The target is a bacterial HTH arsR-type domain-containing protein: MLAAVGHTQRLRIIGELAEGRVHVSELARRLELSRPLLYMHLGRLEKAGLVTGTLELSPDGKAMKYFELMPFELVINLDVVLGALREDEDGVAGGKQTRT

The starting minibinder is: QFFSYPGVSAKFSEENLQNADFLEVMAELIFPIINILEEEAKKNGASPELLQVIKSLKILRKELKTLGKKARARNARRAAARKGGKGHHHHHHH

Predicted complex (target, then binder):
């Protein structure tokens, strides 16, 4: 399959982790991905420092792997444009220059 | 550490900016976002604000790809120098 499918699947993984850490089996179930494919994506994300995996032992001694999102900030911010429109409506700053 | 464009901003740590995999994966993740926004623009008409965001994301993606290539090359040179200095050493005057 094309690389674009893999990019979308990794974006979905980030979306699932955005609200808290998730056990790997649950992540696979939510995304409807096979375990091998999910681990391939998580490996790439982990190498990139975007997720981290934590191994915990269950009461019966089985290893349980959780993943969580590492902090980063990418903001698609329309508020800057809306702020400029509000200023034009009020007439307060009739020539505000953009800054770099 | 700051990337700032009309309608788009990003703040990455110094560790992230030195990690070639981070830069490459971040650029990869921006691609489907651009595609989603472009589809909205084509189907529903694009405001100037939406078109500006799309343009900003394309610029950011290209810059992250360039930084990723530079980081990967630099990290590879640093790794090679470390191994070469560790194992075998010659006195050279030239």
């Amino acid at each position: 399959m094309l690389a674009a499918v893999g990019h979308t699947q990794r974006l979905r993984i980030i979306g699932e982790l955005a609200e808290g850490r998730v056990h790997v089996s649950e992540l696979a179930r939510r995304l409807e991905l096979s375990r091998p494919l999910l681990y391939m994506h998580l490996g790439r994300l982990e190498k990139a420092g975007l997720v981290t995996g934590t191994l915990e032992l269950s009461p019966d001694g089985k290893a349980m792997k959780y993943f969580e999102l590492m902090p980063f900030e990418l903001v698609i911010n329309l508020d800057v444009v809306l702020g400029a429109l509000r200023e034009d409506e009020d007439g307060v700053a009739g020539g505000k220059q953009t800054r770099t | 550490q700051f990337f700032s464009y009309p309608g788009v901003s990003a703040k990455f740590s110094e560790e992230n900016l030195q990690n070639a995999d981070f830069l490459e994966v971040m650029a990869e993740l921006i691609f489907p976002i651009i595609n989603i926004l472009e589809e909205e623009a084509k189907k529903n008409g694009a405001s100037p604000e939406l078109l500006q965001v799309i343009k900003s994301l394309k610029i950011l993606r290209k810059e992250l790809k360039t930084l990723g290539k530079k980081a990967r090359a630099r990290n590879a040179r640093r790794a090679a120098a470390r191994k070469g200095g560790k194992g075998h050493h010659h006195h050279h005057h030239h």

All structures and binding outcomes here are computed predictions, with no experimental measurements behind them.

The first trial changes Asp21 to Met and Met26 to Leu in the binder's second helix. Asp21 rests against target Lys47 and Ala48, and Met26 against target Phe72. This variant is predicted to be a far weaker binder than the starting design, which remains the parent sequence. Both new side chains keep those partners, but binder Asn19 loses its hydrogen bond to the Lys47 backbone and binder Phe22 leaves Ala48. Removing a negative charge beside a lysine may contribute.

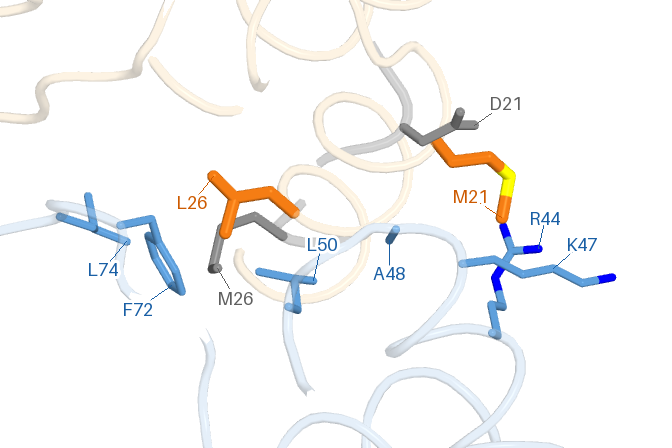
Asp21 to Met and Met26 to Leu, with old side chains gray, new ones orange and target residues, including Lys47, Ala48 and Phe72, blue. These views use one predicted model apiece and draw its polar contacts as dashes; some don't hold up in repeat predictions, and the text doesn't count them.

Next come Ala10 to Lys in the second strand and Leu60 to Phe in the third helix. Ala10 sits against target Leu74, which Leu60 only grazes. Under these mutations, predicted affinity moves sharply downward. The binder cannot be placed reliably, so it is only an inference that a long, charged side chain suits this hydrophobic spot poorly.

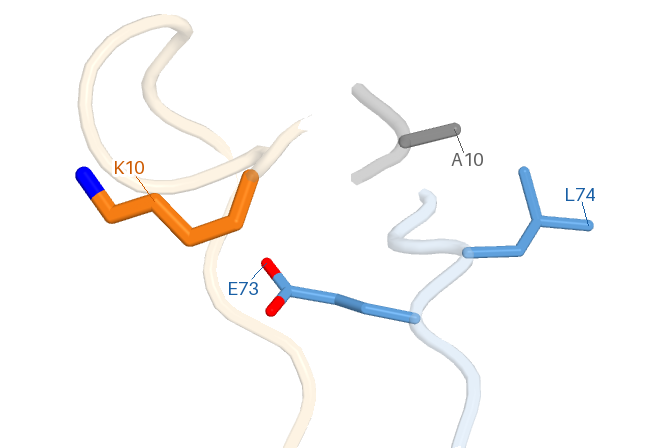
Ala10 to Lys near target Glu73 and Leu74, with the variant overlaid on the parent's pose.

The third trial pairs Gln1 to Ser with Asn16 to Met. Gln1 has no lasting target contact, while Asn16, in the first helix, brushes target Pro71. Introducing the pair increases predicted affinity, and both mutations enter the parent sequence. Met16 now lies against target Phe72, while binder Phe22 gives up its contact with that ring. A flexible, nonpolar side chain covering an aromatic surface is a plausible explanation, although Met16 is not tested apart from Ser1.

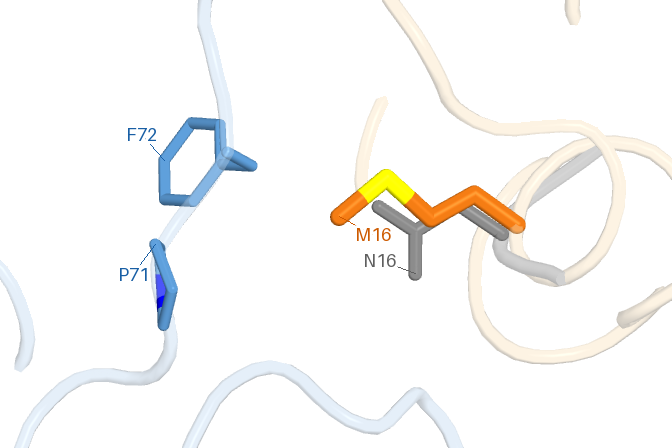
Asn16 to Met near target Pro71 and Phe72, with the old binder overlaid on the new pose.

Pro6 to Ala alters a loop residue with no regular partner, and Asp21 to Asn accompanies it beside target Lys47 and Ala48. If these go ahead, the parent sequence is expected to be much the better binder. Asn21 keeps both neighbours and binder Glu49 reaches target Val80, but binder Asn19 loses its hydrogen bond to the Ala48 backbone. Asparagine preserves aspartate's shape, so the missing charge is a suspect, as is a looser loop.

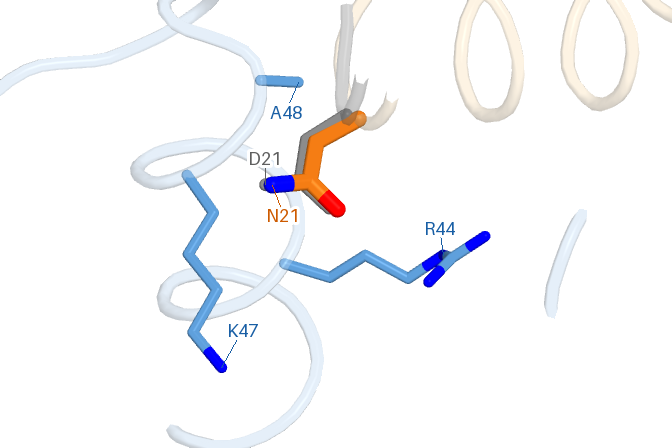
Asp21 to Asn beside target Arg44, Lys47 and Ala48.

The fifth trial combines Phe12 to Pro with Pro32 to Ala. Phe12, in the second strand, skims target Glu73; Pro32, in the second helix, meets target His7, Thr8 and Leu11. In this variant, modelled recognition of the target is far poorer than in the parent sequence. Ala32 retains only His7, Pro12 has no stable contact, and binder Asn19 loses its bond to target Ala48. Reduced packing and a proline-distorted strand could each be responsible.

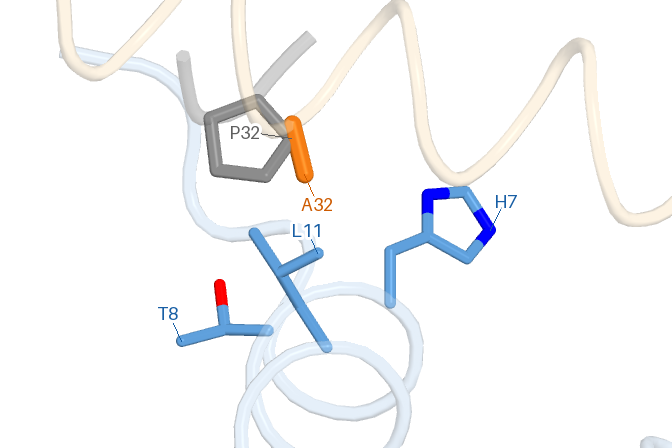
Pro32 to Ala beside target His7, Thr8 and Leu11.

Ala10 to Ile is then tried with Leu50 to Ile. Ala10 contacts target Leu74, whereas binder Leu50, in the third helix, has no consistent partner. Against the parent sequence, the pair is predicted to leave a much poorer binder. The pose shifts, Ile10 fails to hold Leu74, and binder Lys11 and Asn19 lose hydrogen bonds to the backbones of target Glu73 and Ala48, respectively. The strand pairing may depend on alanine's compact, nonpolar fit.

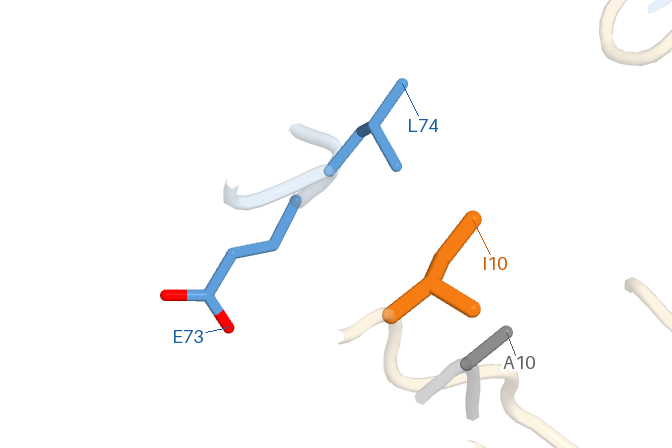
Ala10 to Ile beside target Glu73 and Leu74.

The seventh trial makes Lys11 to Arg and Glu28 to Arg. Lys11 lies against target Glu73 and bonds to its backbone. Glu28, in the second helix, touches target His7 and forms salt bridges with target Arg10 and Arg44. The variant is computed to be a far weaker binder than the parent sequence. No dependable pose emerges, but putting a positive charge beside those arginines probably turns attraction into repulsion.

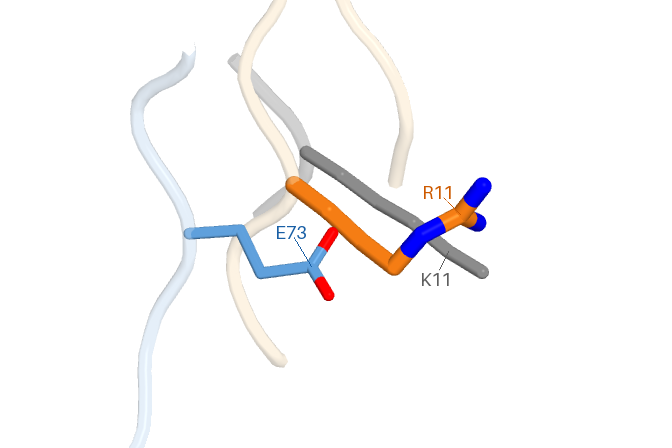
Lys11 to Arg beside target Glu73.

Asp21 to Asn returns, now with Leu60 to Met. Asp21 adjoins target Lys47 and Ala48, and Leu60 just reaches target Leu74. Under these mutations, predicted affinity moves downward. Asn21 keeps its contacts and Met60 settles against Leu74, so packing does not explain the decline. The loss of charge, common to every replacement of Asp21, may do so.

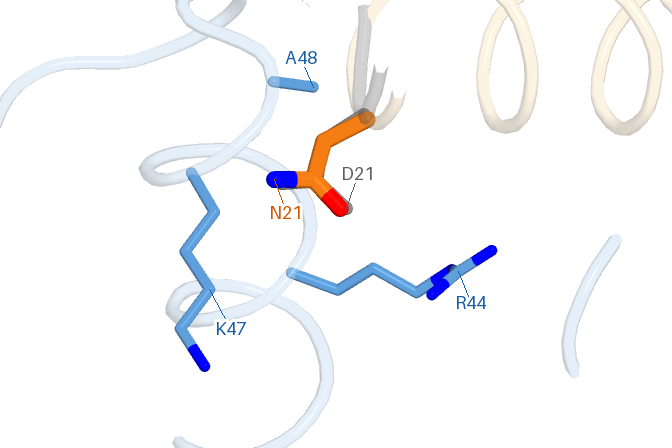
Asp21 to Asn with target Arg44, Lys47 and Ala48.

The ninth trial joins Ala10 to Ser with Leu29 to Tyr. Ala10 faces target Leu74, and Leu29, in the second helix, nestles among target Arg10, Leu11 and Ile14. Introducing both greatly decreases predicted affinity. The model gives no trustworthy placement. Each mutation brings a hydroxyl to a largely nonpolar contact, and tyrosine may also be too large for the space leucine fills.

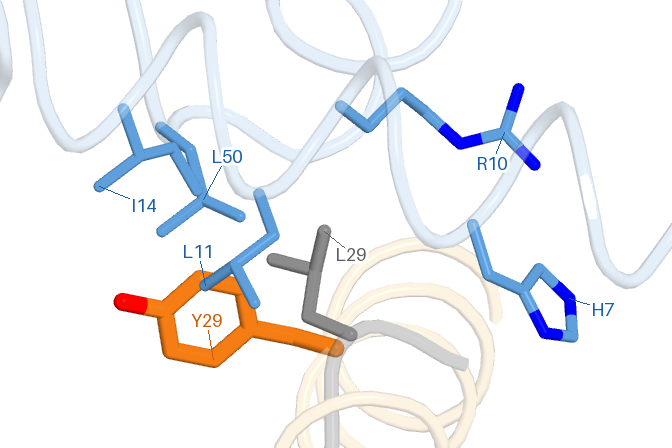
Leu29 to Tyr among target Arg10, Leu11 and Ile14.

Glu28 to Tyr and Leu37 to Ile both fall in the second helix. Glu28 engages target His7, Arg10 and Arg44, while Leu37 has no persistent contact. With these in place, the parent sequence is expected to be the better binder by far. The variant's pose is uncertain, but neutral tyrosine cannot form glutamate's salt bridges, which seems the likelier cause.

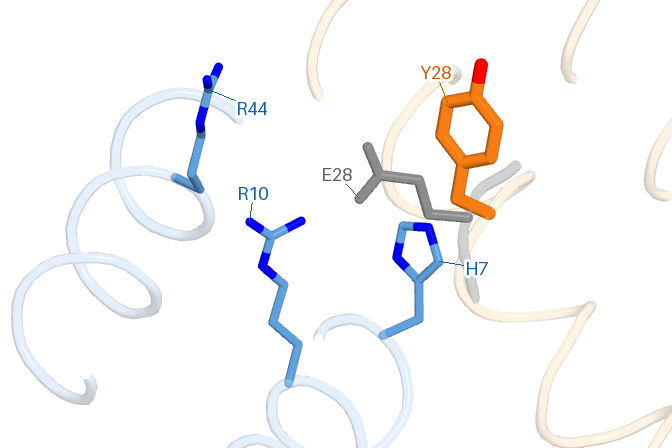
Glu28 to Tyr beside target His7, Arg10 and Arg44.

The eleventh trial takes Phe12 to Tyr and Phe22 to Gln. Phe12 lightly touches target Glu73, and Phe22, early in the second helix, covers target Ala48 and Leu50. Predicted recognition is far poorer than in the parent sequence. No convincing complex is found; polar glutamine is plausibly a bad substitute for a ring on this hydrophobic patch.

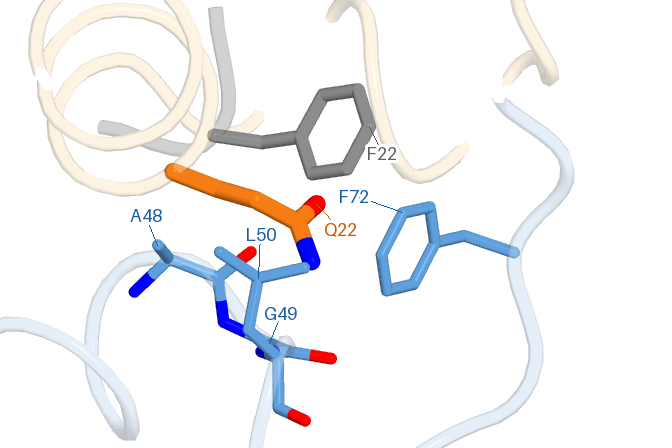
Phe22 to Gln near target Ala48, Leu50 and Phe72, with the variant overlaid on the parent's pose.

Pro32 to Val comes next, with Ile36 to Met a helical turn away. Pro32 contacts target His7, Thr8 and Leu11, and Ile36 has no settled partner. The pair is predicted to make a better binder, and both mutations join the parent sequence. The pose shifts: Val32 holds His7 and Leu11, Met36 grazes Leu11, and binder Phe12 and Met16 gain target Phe72 and Met70, respectively. Valine may allow a more regular helix than proline while offering more nonpolar surface than alanine, though its share of the gain is not isolated.

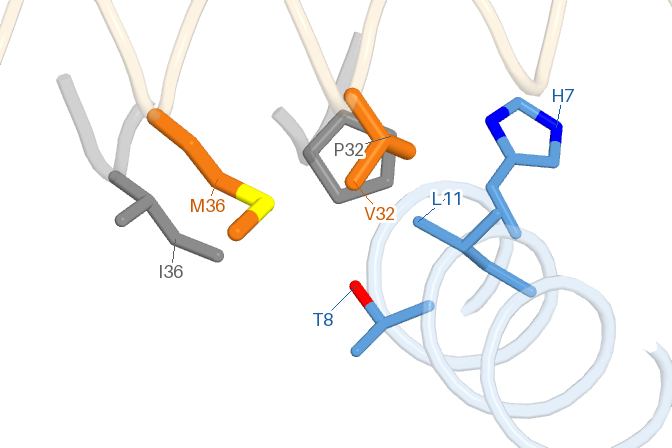
Pro32 to Val and Ile36 to Met beside target His7, Thr8 and Leu11.

The thirteenth trial changes Val8 to Met and Ile33 to Phe. Val8, in the second strand, brushes target Leu74 and Val75; Ile33, in the second helix, leans on target Leu11. This variant is modelled as a far weaker binder than the parent sequence. Both new side chains meet target Ile76, while binder Leu57 loses that residue and binder Met16 loses target Met70. The added bulk appears to displace existing packing.

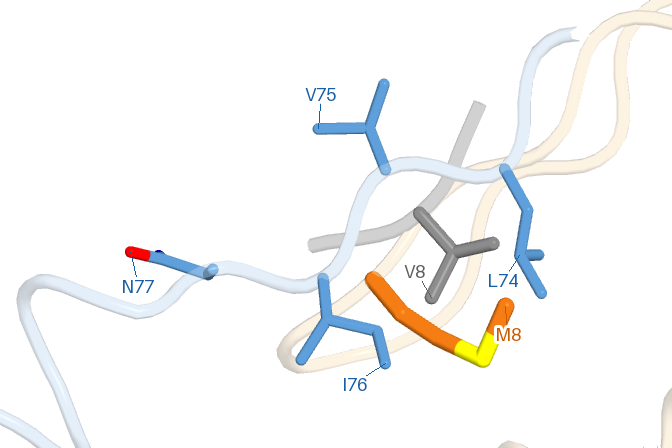
Val8 to Met beside target Leu74, Val75 and Ile76.

Phe22 to Tyr is paired with Leu50 to Phe. Phe22 rests on the target's Ala48 and Leu50, while the binder's own Leu50 skims target Leu78. Under these mutations, computed affinity falls steeply. Without a reliable pose the cause is uncertain, but tyrosine, like glutamine, brings a polar group to position 22 that may be costly to bury.

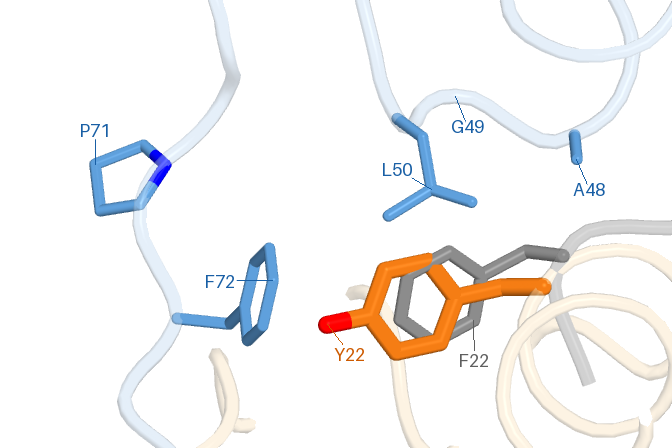
Phe22 to Tyr near target Ala48, Leu50 and Phe72.

The fifteenth trial combines Val8 to Ile with Glu49 to Tyr. Val8 has glancing contact with target Leu74 and Val75, as does Glu49, in the third helix, with target Leu78. Introducing the pair strongly decreases predicted affinity. Ile8 reaches target Ile76 and Tyr49 target Val80, but binder Val53 loses Leu78 and binder Leu57 loses Ile76. As with methionine, a larger residue at position 8 may crowd out the third helix.

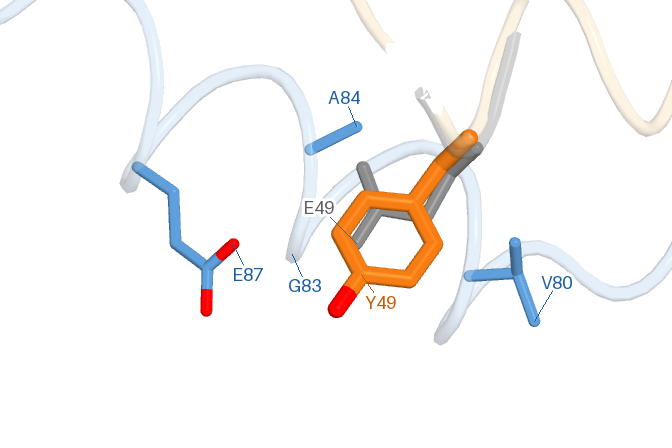
Glu49 to Tyr near target Val80, Gly83 and Ala84, with the old binder overlaid on the new pose.

Ser9 to Val and Glu28 to Ser follow. Ser9 pairs through its backbone with target Val75, and Glu28 bridges target Arg10 and Arg44 alongside His7. If these go ahead, the parent sequence is expected to bind far better than the variant. Val9 preserves the backbone bond and Ser28 still touches His7, but the salt bridges disappear, pointing again to the charge at position 28.

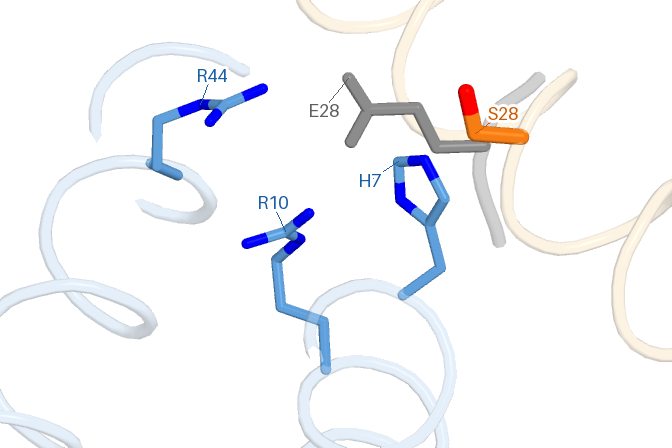
Glu28 to Ser beside target His7, Arg10 and Arg44.

The seventeenth trial makes two loop mutations, Asn19 to Leu and Ala46 to Val. Asn19 hydrogen-bonds to the backbone of target Lys47 and Ala48, while Ala46 has no sustained contact. Modelled recognition is much poorer than in the parent sequence. The pose is unresolved, but leucine's side chain cannot form hydrogen bonds, so this anchor is probably lost.

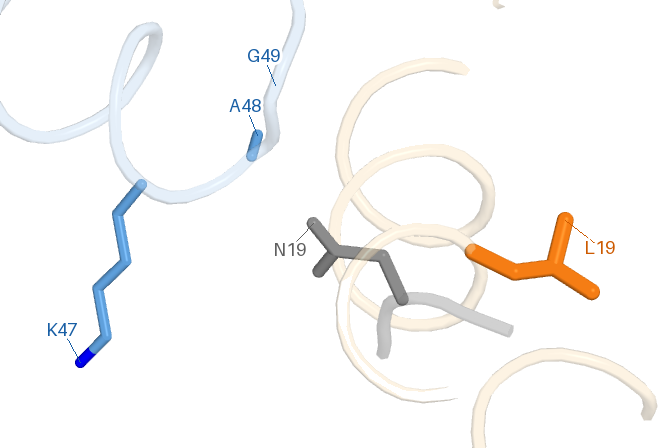
Asn19 to Leu near target Lys47, Ala48 and Gly49, with the variant overlaid on the parent's pose.

Leu37 to Lys, in the second helix, is tried with Lys70 to Ile, in the third. Neither original residue holds a steady contact with the target. Against the parent sequence, the pair is predicted to give a better binder, and both are kept. Lys37 grazes target Ile76, Ile70 has no lasting partner, and binder Val32 gains target Thr8. These small changes do not clearly explain the improvement.

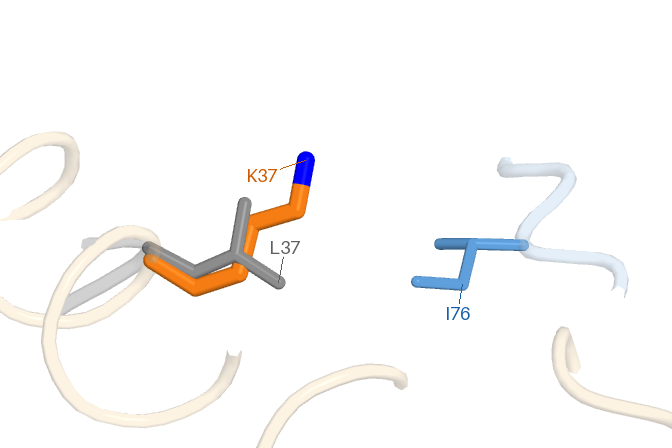
Leu37 to Lys near target Ile76, with the old binder overlaid on the new pose.

The best design overall carries Gln1 to Ser, Asn16 to Met, Pro32 to Val, Ile36 to Met, Leu37 to Lys and Lys70 to Ile. It is predicted to bind far better than the start, with a confidently modelled interface.

Its sequence is: SFFSYPGVSAKFSEEMLQNADFLEVMAELIFVIINMKEEEAKKNGASPELLQVIKSLKILRKELKTLGKIARARNARRAAARKGGKGHHHHHHH

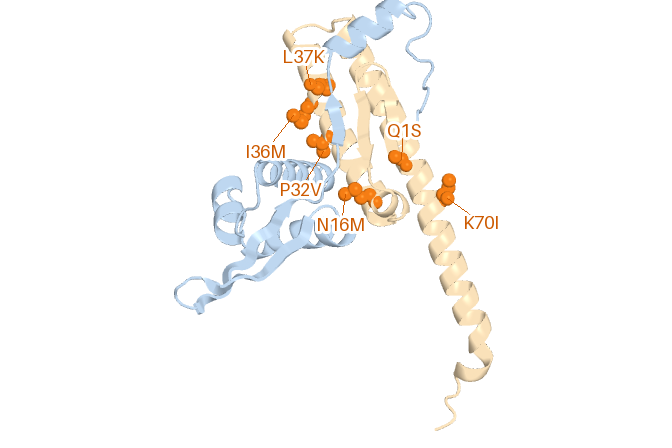
The final complex, with the target pale blue, the binder pale orange and side chains that differ from the start as orange spheres.

The predictions favor a binder that pairs with the target's strand, using the backbones of Gly7, Ser9 and Lys11 against target Asn77, Val75 and Glu73, with a small, nonpolar Ala10 facing target Leu74. They also favor polar anchors: an acidic Glu28 for target Arg10 and Arg44, an Asn19 amide for the backbone of target Lys47 and Ala48, and probably a negative charge at binder position 21.

Elsewhere, the preferred contacts are mostly hydrophobic. Binder Phe12, Met16 and Met26 gather around target Phe72, and binder Phe22 and Val25 cover target Ala48 and Leu50. Binder Leu29, Val32 and Ile33 surround target Leu11, while binder Val53 and Leu57 hold target Ile76.

The predictions disfavor removing the polar anchors, adding polar groups at binder positions 10, 22 or 29, and enlarging positions 8, 10 or 33. Because mutations are tested in pairs, each of these preferences is an inference. Overall, the models favor added nonpolar contact where it leaves the strand pairing, salt bridges and third-helix packing intact.